# Fitting a minibinder to RecQ-mediated genome instability protein 2

The surface covered here belongs to RecQ-mediated genome instability protein 2 from Smittium culicis. It spans a helix near the C-terminus, a hydrophobic patch of strands and loop, and an arginine beside the N-terminal loop. The binder is a helical protein of 80 residues.

Target: MSEFGYPVSIQELFETPSMPATSSQSSSWAGKTIRILALLKEYFPVDELAIASDPIQHSRGDSNNQVKSLTIKTNLIKAGILSKGGLYLIIGNVSINADDGLFLQATTVTDVCGLDPNIYWDSIKMQRSLLSTFISK

Starting binder: SLEEDVEEFLEEAEKISEKLSPEEKEIVEEVIKLVRKAAKKGDKKKLAIAQFLLISLLEFFLPGEDPSELYSLYFRIVRQ

Predicted starting complex, target first:
Amino acid sequence: MSEFGYPVSIQELFETPSMPATSSQSSSWAGKTIRILALLKEYFPVDELAIASDPIQHSRGDSNNQVKSLTIKTNLIKAGILSKGGLYLIIGNVSINADDGLFLQATTVTDVCGLDPNIYWDSIKMQRSLLSTFISK
Amino acid sequence: SLEEDVEEFLEEAEKISEKLSPEEKEIVEEVIKLVRKAAKKGDKKKLAIAQFLLISLLEFFLPGEDPSELYSLYFRIVRQ
């Protein structure tokens, strides 16, 4: 059964509210299906793992912003589809555990080599606006 | 021509759109109009945005559908 993933950036996945005291868990993405536009920084096919980052960095404005990398578990993705340096749309389930931390269990990968990341995010912003109106009804 | 390639893209999108609910079709039809408008004006940036928005909406509404032909047609258009 296919699920649509919420389109988010890797940076957004790691953002947490800035609170002096927290009584709630900040794992708002855990267990959700998401869709990311991912630049594959590393690929370890024997280990069935990849390391991905956003293709556009949002490091300006705040010196505390760091480039985020997301571990992708690739055991469900056929061999030969992924390669280091490639640009992919990845749909998967977000998981957090004590041993591995935050990772994405990939279920679907689409090779989007040549997609302009700025075009992608402009499209997603429009999609978010359209769907907020649709969902509110 | 650009408009001919865009219409081929839209024919594929419309075929997939047959499976949409009436409410989903309304949203998709508005985006189809944006694609046609951008193609007619020759505005390549707006065309690329509207085309990708259409693909992304169809993937959202119909996650079981194979979008491969749409991506192929998209890249044929935007790479020219």
């Amino acid at each position: 059964m296919s699920e649509f993933g919420y389109p988010v950036s890797i940076q957004e996945l790691f953002e947490t509210p800035s609170m002096p005291a927290t009584s709630s868990q900040s794992s708002s993405w855990a267990g959700k299906t998401i869709r990311i536009l991912a630049l594959l920084k590393e690929y370890f096919p024997v280990d069935e793992l990849a390391i991905a980052s956003d293709p556009i960095q949002h490091s300006r404005g705040d010196s505390n912003n760091q480039v985020k990398s997301l571990t992708i578990k690739t055991n469900l993705i056929k061999a030969g589809i992924l390669s280091k340096g490639g640009l992919y749309l990845i749909i998967g389930n977000v998981s957090i555990n004590a041993d591995d931390g935050l990772f994405l269990q990939a279920t679907t990968v689409t090779d989007v080599c040549g997609l302009d990341p700025n075009i992608y995010w402009d499209s997603i912003k429009m999609q978010r606006s359209l769907l907020s109106t649709f969902i509110s009804k | 021509s650009l408009e001919e390639d865009v219409e081929e893209f839209l024919e594929e999108a419309e075929k997939i759109s047959e499976k949409l609910s009436p409410e989903e079709k309304e949203i998709v039809e508005e985006v189809i109009k944006l694609v046609r408008k951008a193609a007619k004006k020759g505005d390549k940036k707006k065309l690329a945005i509207a085309q990708f928005l259409l693909i992304s909406l169809l993937e959202f509404f119909l996650p079981g559908e194979d979008p491969s032909e749409l991506y192929s047609l998209y890249f044929r258009i935007v790479r020219q």

All structures and binding effects here are a model's predictions, presumably sensible but never measured.

Each variant adds substitutions to the parent, the best design so far, and is compared with it. Target residues are marked as such, and all others are the binder's.

## Helix 4 and the hydrophobic patch

Problem: What do I27N, Y71F and Y74H do to the starting design?

Solution: The variant comes out far behind in the prediction, with no reliable placement on the target. In the parent, I27 rests on target F134, Y71 on target L89, T110 and V112, and Y74 on target L115. More polar side chains at 27 and 74 may suit their greasy partners poorly.

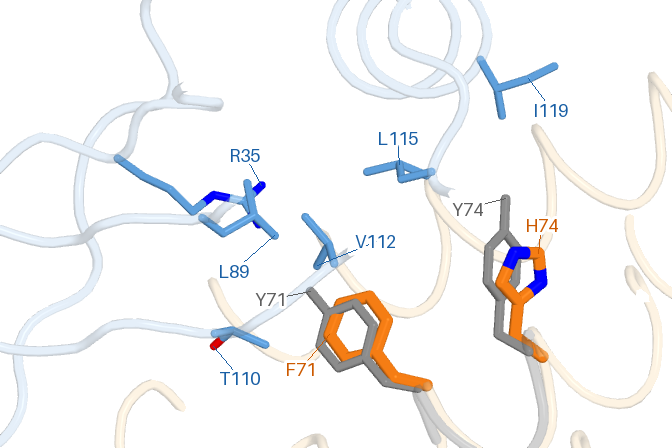
Y71F and Y74H are overlaid on the parent's pose near target L89, V112 and L115, with old side chains gray, new ones orange and target residues blue. These views use one predicted model apiece and draw its polar contacts as dashes; the description keeps to bonds found in a majority of the models.

Problem: How do K45Y, Y71F, Y74F and R79S fare?

Solution: They are computed to be unfavorable. Both phenylalanines keep the tyrosines' partners, and Y45 packs against target I119 and hydrogen-bonds to target D122. However, S79 loses a glancing contact, and hydrogen bonds disappear from I49 to target S123 and from S56 to target Q127, perhaps outweighing the gains.

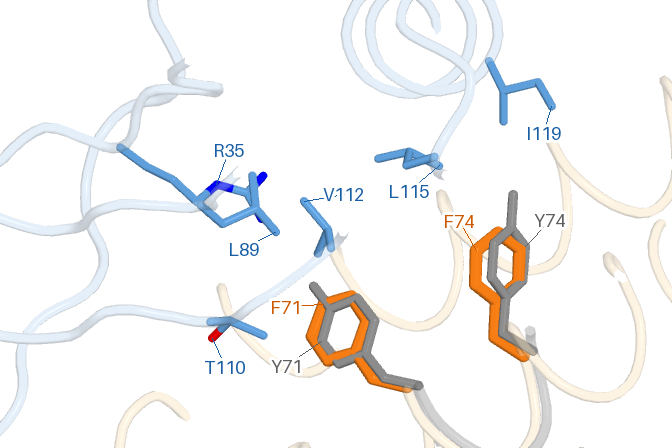
Y71F and Y74F appear with target L89, T110, V112 and L115.

## The end of helix 3

Problem: What follows from I16V, F60S, G64M and F75R?

Solution: The prediction is about level, so the parent stays. S60 gives up packing on target L131 but hydrogen-bonds to target G5 and Q127. R75 only grazes the loop around target V112 where F75 lay snugly, so gain and loss may cancel. Positions 16 and 64 make no lasting contact.

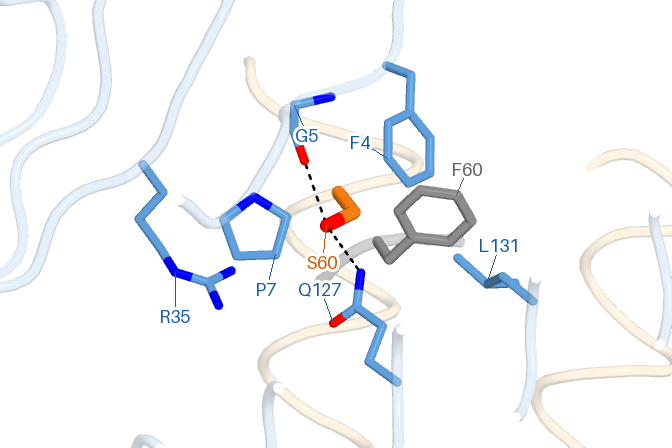
F60S is shown among target F4, G5, Q127 and L131.

Problem: What about F52M, E59I and F60T?

Solution: This set is computed to be favorable and becomes the parent. Where F60 lay against target F4 and L131, T60 hydrogen-bonds to target R35 and Q127, and its backbone pairs with that of target G5. I59 trades a salt bridge with target R35 for packing against it. M52 keeps target L115, Y120 and S123 but leaves L89. A small hydroxyl side chain plausibly suits the polar groups around position 60, though no substitution is tested alone.

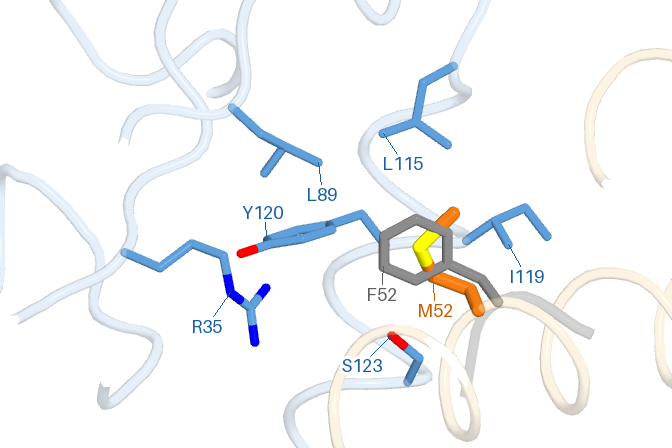
F52M is shown with target L89, L115, Y120 and S123.

Problem: How does this parent take I27Y, L53M, T60D and Y74L?

Solution: The result is computed to be strongly unfavorable, and no dependable complex emerges. Aspartate replaces the T60 hydroxyl with a charge that may be costly to bury, even near target R35. The other substitutions alter side chains that met target F134, M126 and L115, so the cause remains open.

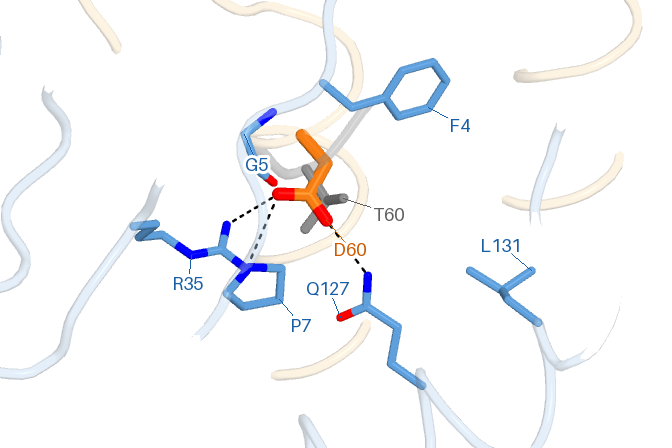
T60D appears beside target G5, R35 and Q127.

## Around target L115 and I119

Problem: Where do A48L, S68K, Y71L and Y74W lead?

Solution: They come out ahead in the prediction, and all are carried forward. L48 packs against target I119, which alanine hardly reached, and W74 spans target L115 and I119. L71 keeps only target V112, M52 loses target L115, and K68 stays off the interface. Fuller hydrophobic cover of target I119 may explain the net gain.

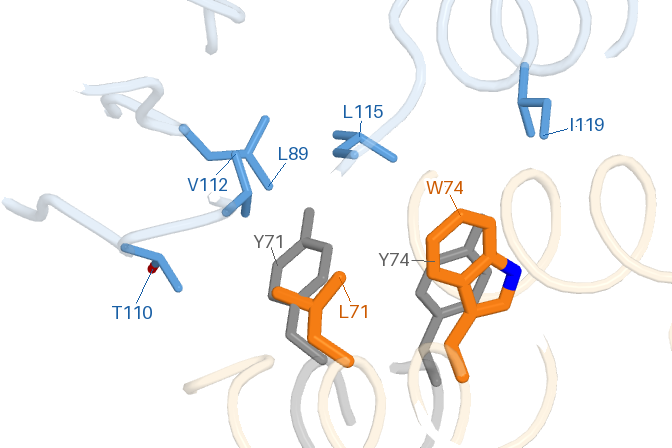
Y71L and Y74W are drawn with target V112, L115 and I119.

Problem: What is the effect of I49N, M52F and L71M?

Solution: In the prediction, this variant falls behind. I49 lay against target I119, D122 and S123, whereas N49 makes only faint contact, and L48 also loses target I119. F52 regains target L115 and M71 keeps target V112, which points to thinner packing around target I119 as the likely cost.

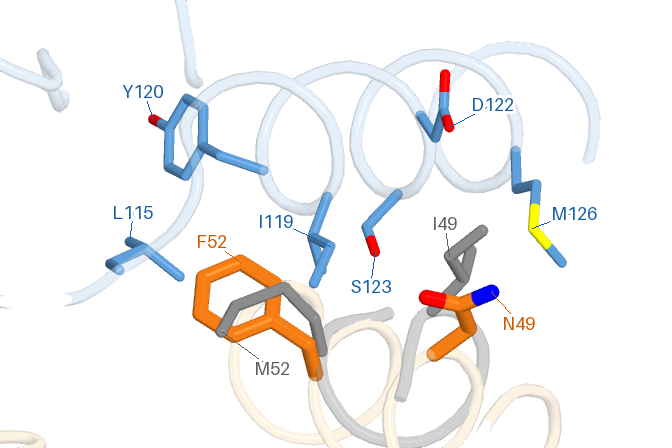
M52F and I49N appear along target L115, I119, Y120 and S123.

Problem: How do A50T, I59Q, T60S and W74F compare with the parent?

Solution: They are computed to be roughly neutral and are not kept. S60 preserves hydrogen bonds to target G5 and Q127, while Q59 supplies one to target R35 as position 60 loses it. F74 misses target I119, M52 recovers target L115, and T50 has no steady partner. These look like even trades.

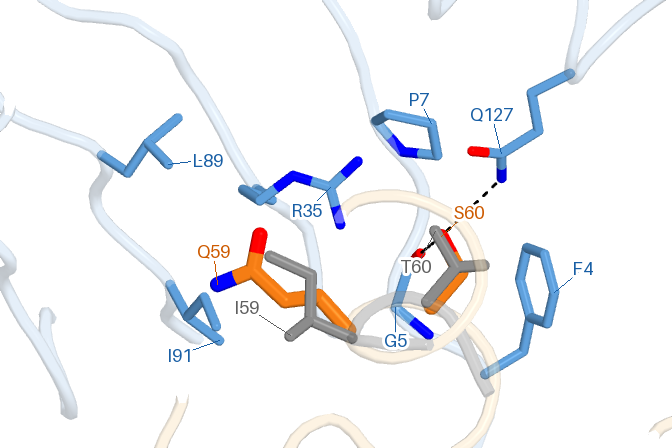
T60S and I59Q are shown with target F4, G5, R35 and Q127.

Problem: What happens with V31R, M52T, T60Q and F75S?

Solution: The variant lands far behind in the prediction, without a trustworthy binding mode. Serine probably cannot replace F75 across target V112, G114 and L115, and glutamine may be too long for the T60 site. T52 also shortens a packing side chain, while R31 brings charge near target L130.

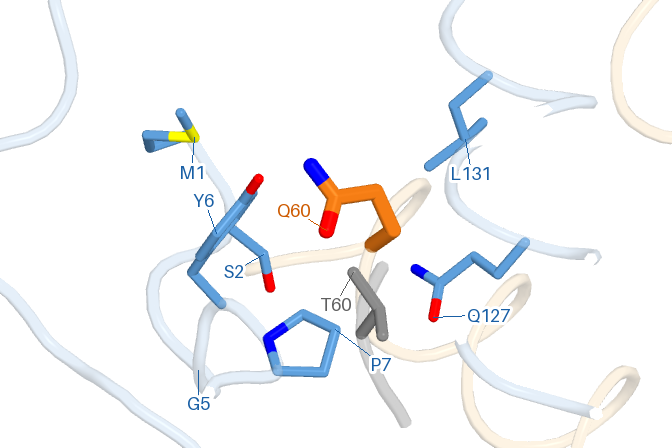
T60Q is drawn near target G5, Y6, P7 and Q127.

## The rim and the face of helix 3

Problem: What do P22G, E30V and G64M change?

Solution: The computed outcome is about the same, and the parent stands. None of these positions holds a steady target contact before or after, which fits the result.

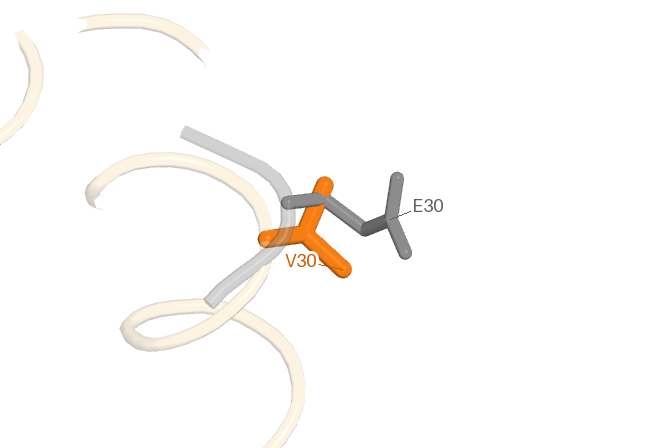
E30V is shown with no target residue close enough to draw.

Problem: How do L53N, T60Y, P63W and W74R turn out?

Solution: Together they are computed to be highly unfavorable, leaving the binder's position uncertain. Large rings at 60 and 63 may crowd the loop around target G5. Polar side chains also replace L53, which met target M126 and Q127, and W74, which covered target L115 and I119.

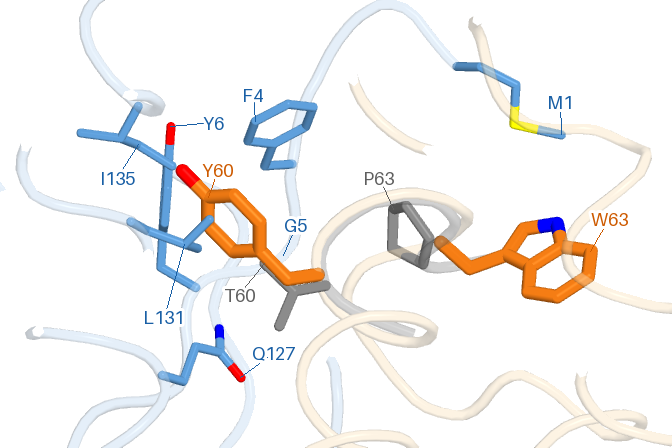
T60Y and P63W are overlaid on the parent's pose near target F4, G5 and Y6.

Problem: What comes of L57Y, T60N, P67L and F75M?

Solution: They come out well behind in the prediction, and the binder shifts. N60 loses the threonine's hydrogen bonds, Y57 loses target L131, L67 leaves target T110, and M75 retains only target V112. R79 gains a salt bridge to target D111 and a hydrogen bond to target C113, apparently too little compensation.

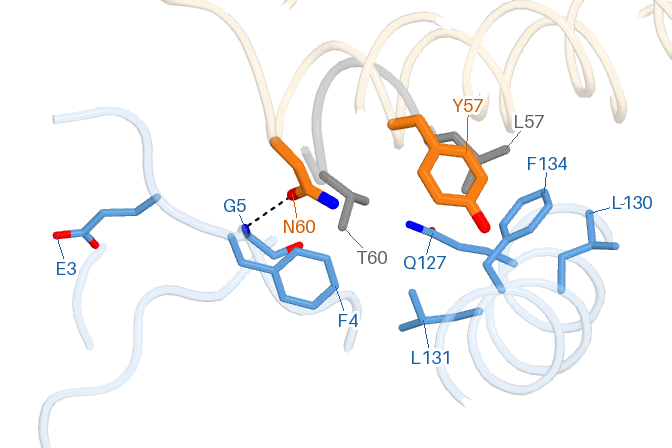
T60N and L57Y appear with target F4, G5, Q127 and L131.

Problem: And E24W, L57K, I59Y and L71T?

Solution: This combination is computed to be very unfavorable, with no convincing docked arrangement. L57 sat against target Q127 and L131, so lysine may bury a charge. Added bulk at 24 and 59, or a smaller, more polar partner for target V112 at 71, could contribute.

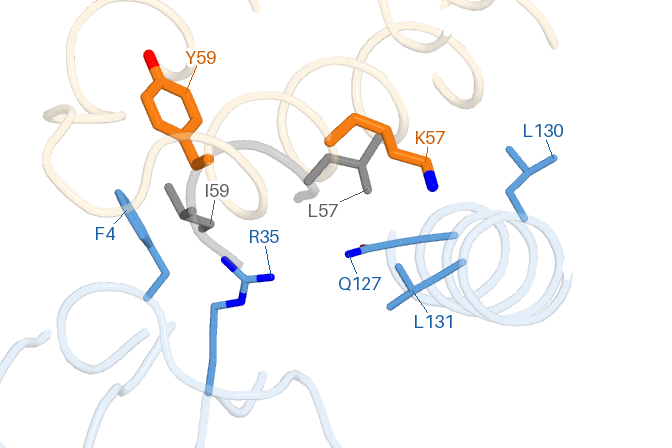
L57K and I59Y are shown beside target R35, Q127 and L131.

Problem: Where do L34M, Q51M and G64M leave the design?

Solution: It comes out about even in the prediction, so the parent is retained. M34 just brushes target M126, and the other methionines find no steady partner. Elsewhere, F75 picks up target C113 while E23 lets go of target F134.

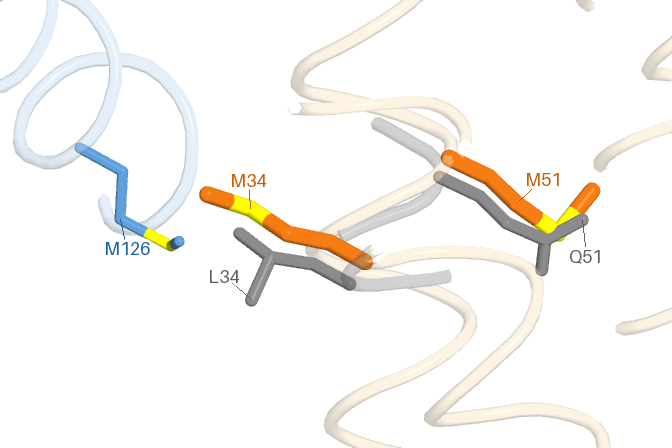
L34M and Q51M are drawn with target M126.

## Around the loop between helices 3 and 4

Problem: What results from E23I, L57V, F61A and L71N?

Solution: The prediction puts the variant far behind and cannot place it with confidence. L57 and F61 both covered target L131, with F61 also meeting target F4, so shrinking both probably leaves a gap. N71 offers target V112 a polar neighbor, and I23 changes a partner of target F134.

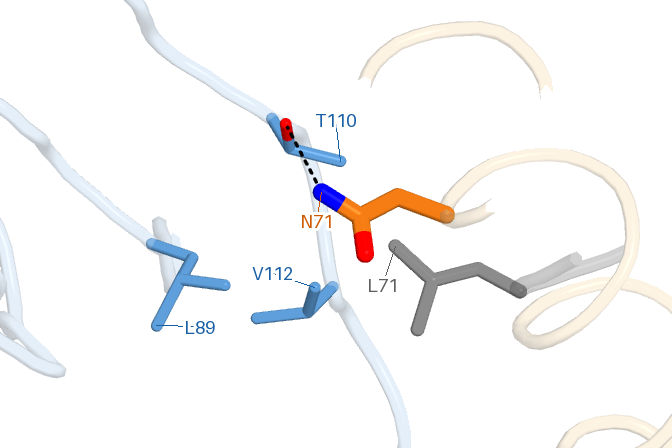
L71N appears near target L89, T110 and V112.

Problem: How does the parent respond to L34M, I59E and P67A?

Solution: The set is computed to be sharply unfavorable, with no settled pose. It replaces the side chains packed against target R35 and T110, and losing proline may loosen the loop. Contacts do not explain so large a drop, since E59 formed a salt bridge in the starting design and L34M appeared in a neutral variant.

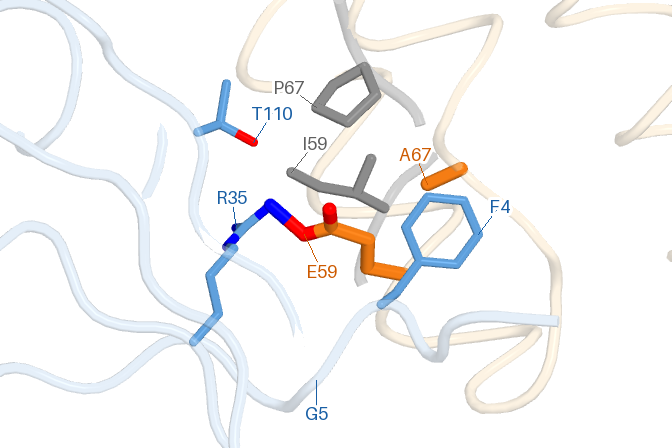
I59E and P67A are shown with target R35 and T110.

Problem: What do E24Q, I59S, T60F and W74F bring?

Solution: They finish far behind in the prediction, and the complex is poorly defined. F60 cannot make the threonine's side-chain hydrogen bonds, and S59 offers target R35 less packing surface. The starting design accommodated F60, and W74F appeared in a neutral variant, so the combination probably matters.

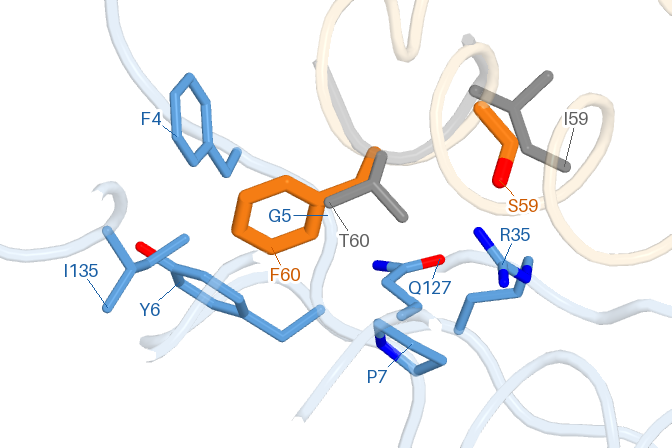
T60F and I59S are overlaid on the parent's pose near target G5, R35 and Q127.

## What this surface asks of a binder

The best design carries A48L, F52M, E59I, F60T, S68K, Y71L and Y74W. It comes out ahead of the start in the prediction, with a confidently modelled interface.

Final binder: SLEEDVEEFLEEAEKISEKLSPEEKEIVEEVIKLVRKAAKKGDKKKLLIAQMLLISLLITFLPGEDPKELLSLWFRIVRQ

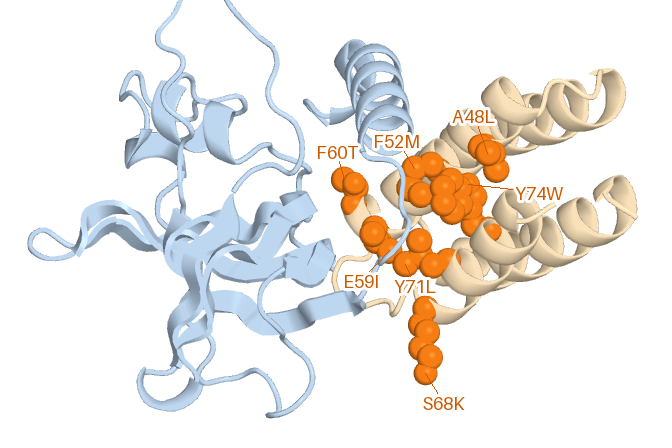
The whole complex shows the target in pale blue and the binder in pale orange, with side chains changed from the start as orange spheres.

Because substitutions came in groups, preferences at single positions are inferences. At 60, the predictions favor a small hydroxyl side chain, threonine or perhaps serine, that approaches target G5 and joins S56 in hydrogen-bonding to target Q127. Beside it, isoleucine or glutamine at 59 can meet target R35 without a salt bridge.

Around this polar center, they favor hydrophobic cover: L48, I49 and W74 on target I119, M52 on target Y120, L53 on target M126, and I27, L57 and F61 around target L131. L71 and F75 extend that cover to target V112.

The predictions argue against combinations that shrink these packing residues or make them polar, and against bulky, charged or amide side chains at 60. Changes confined to positions off the interface make little computed difference.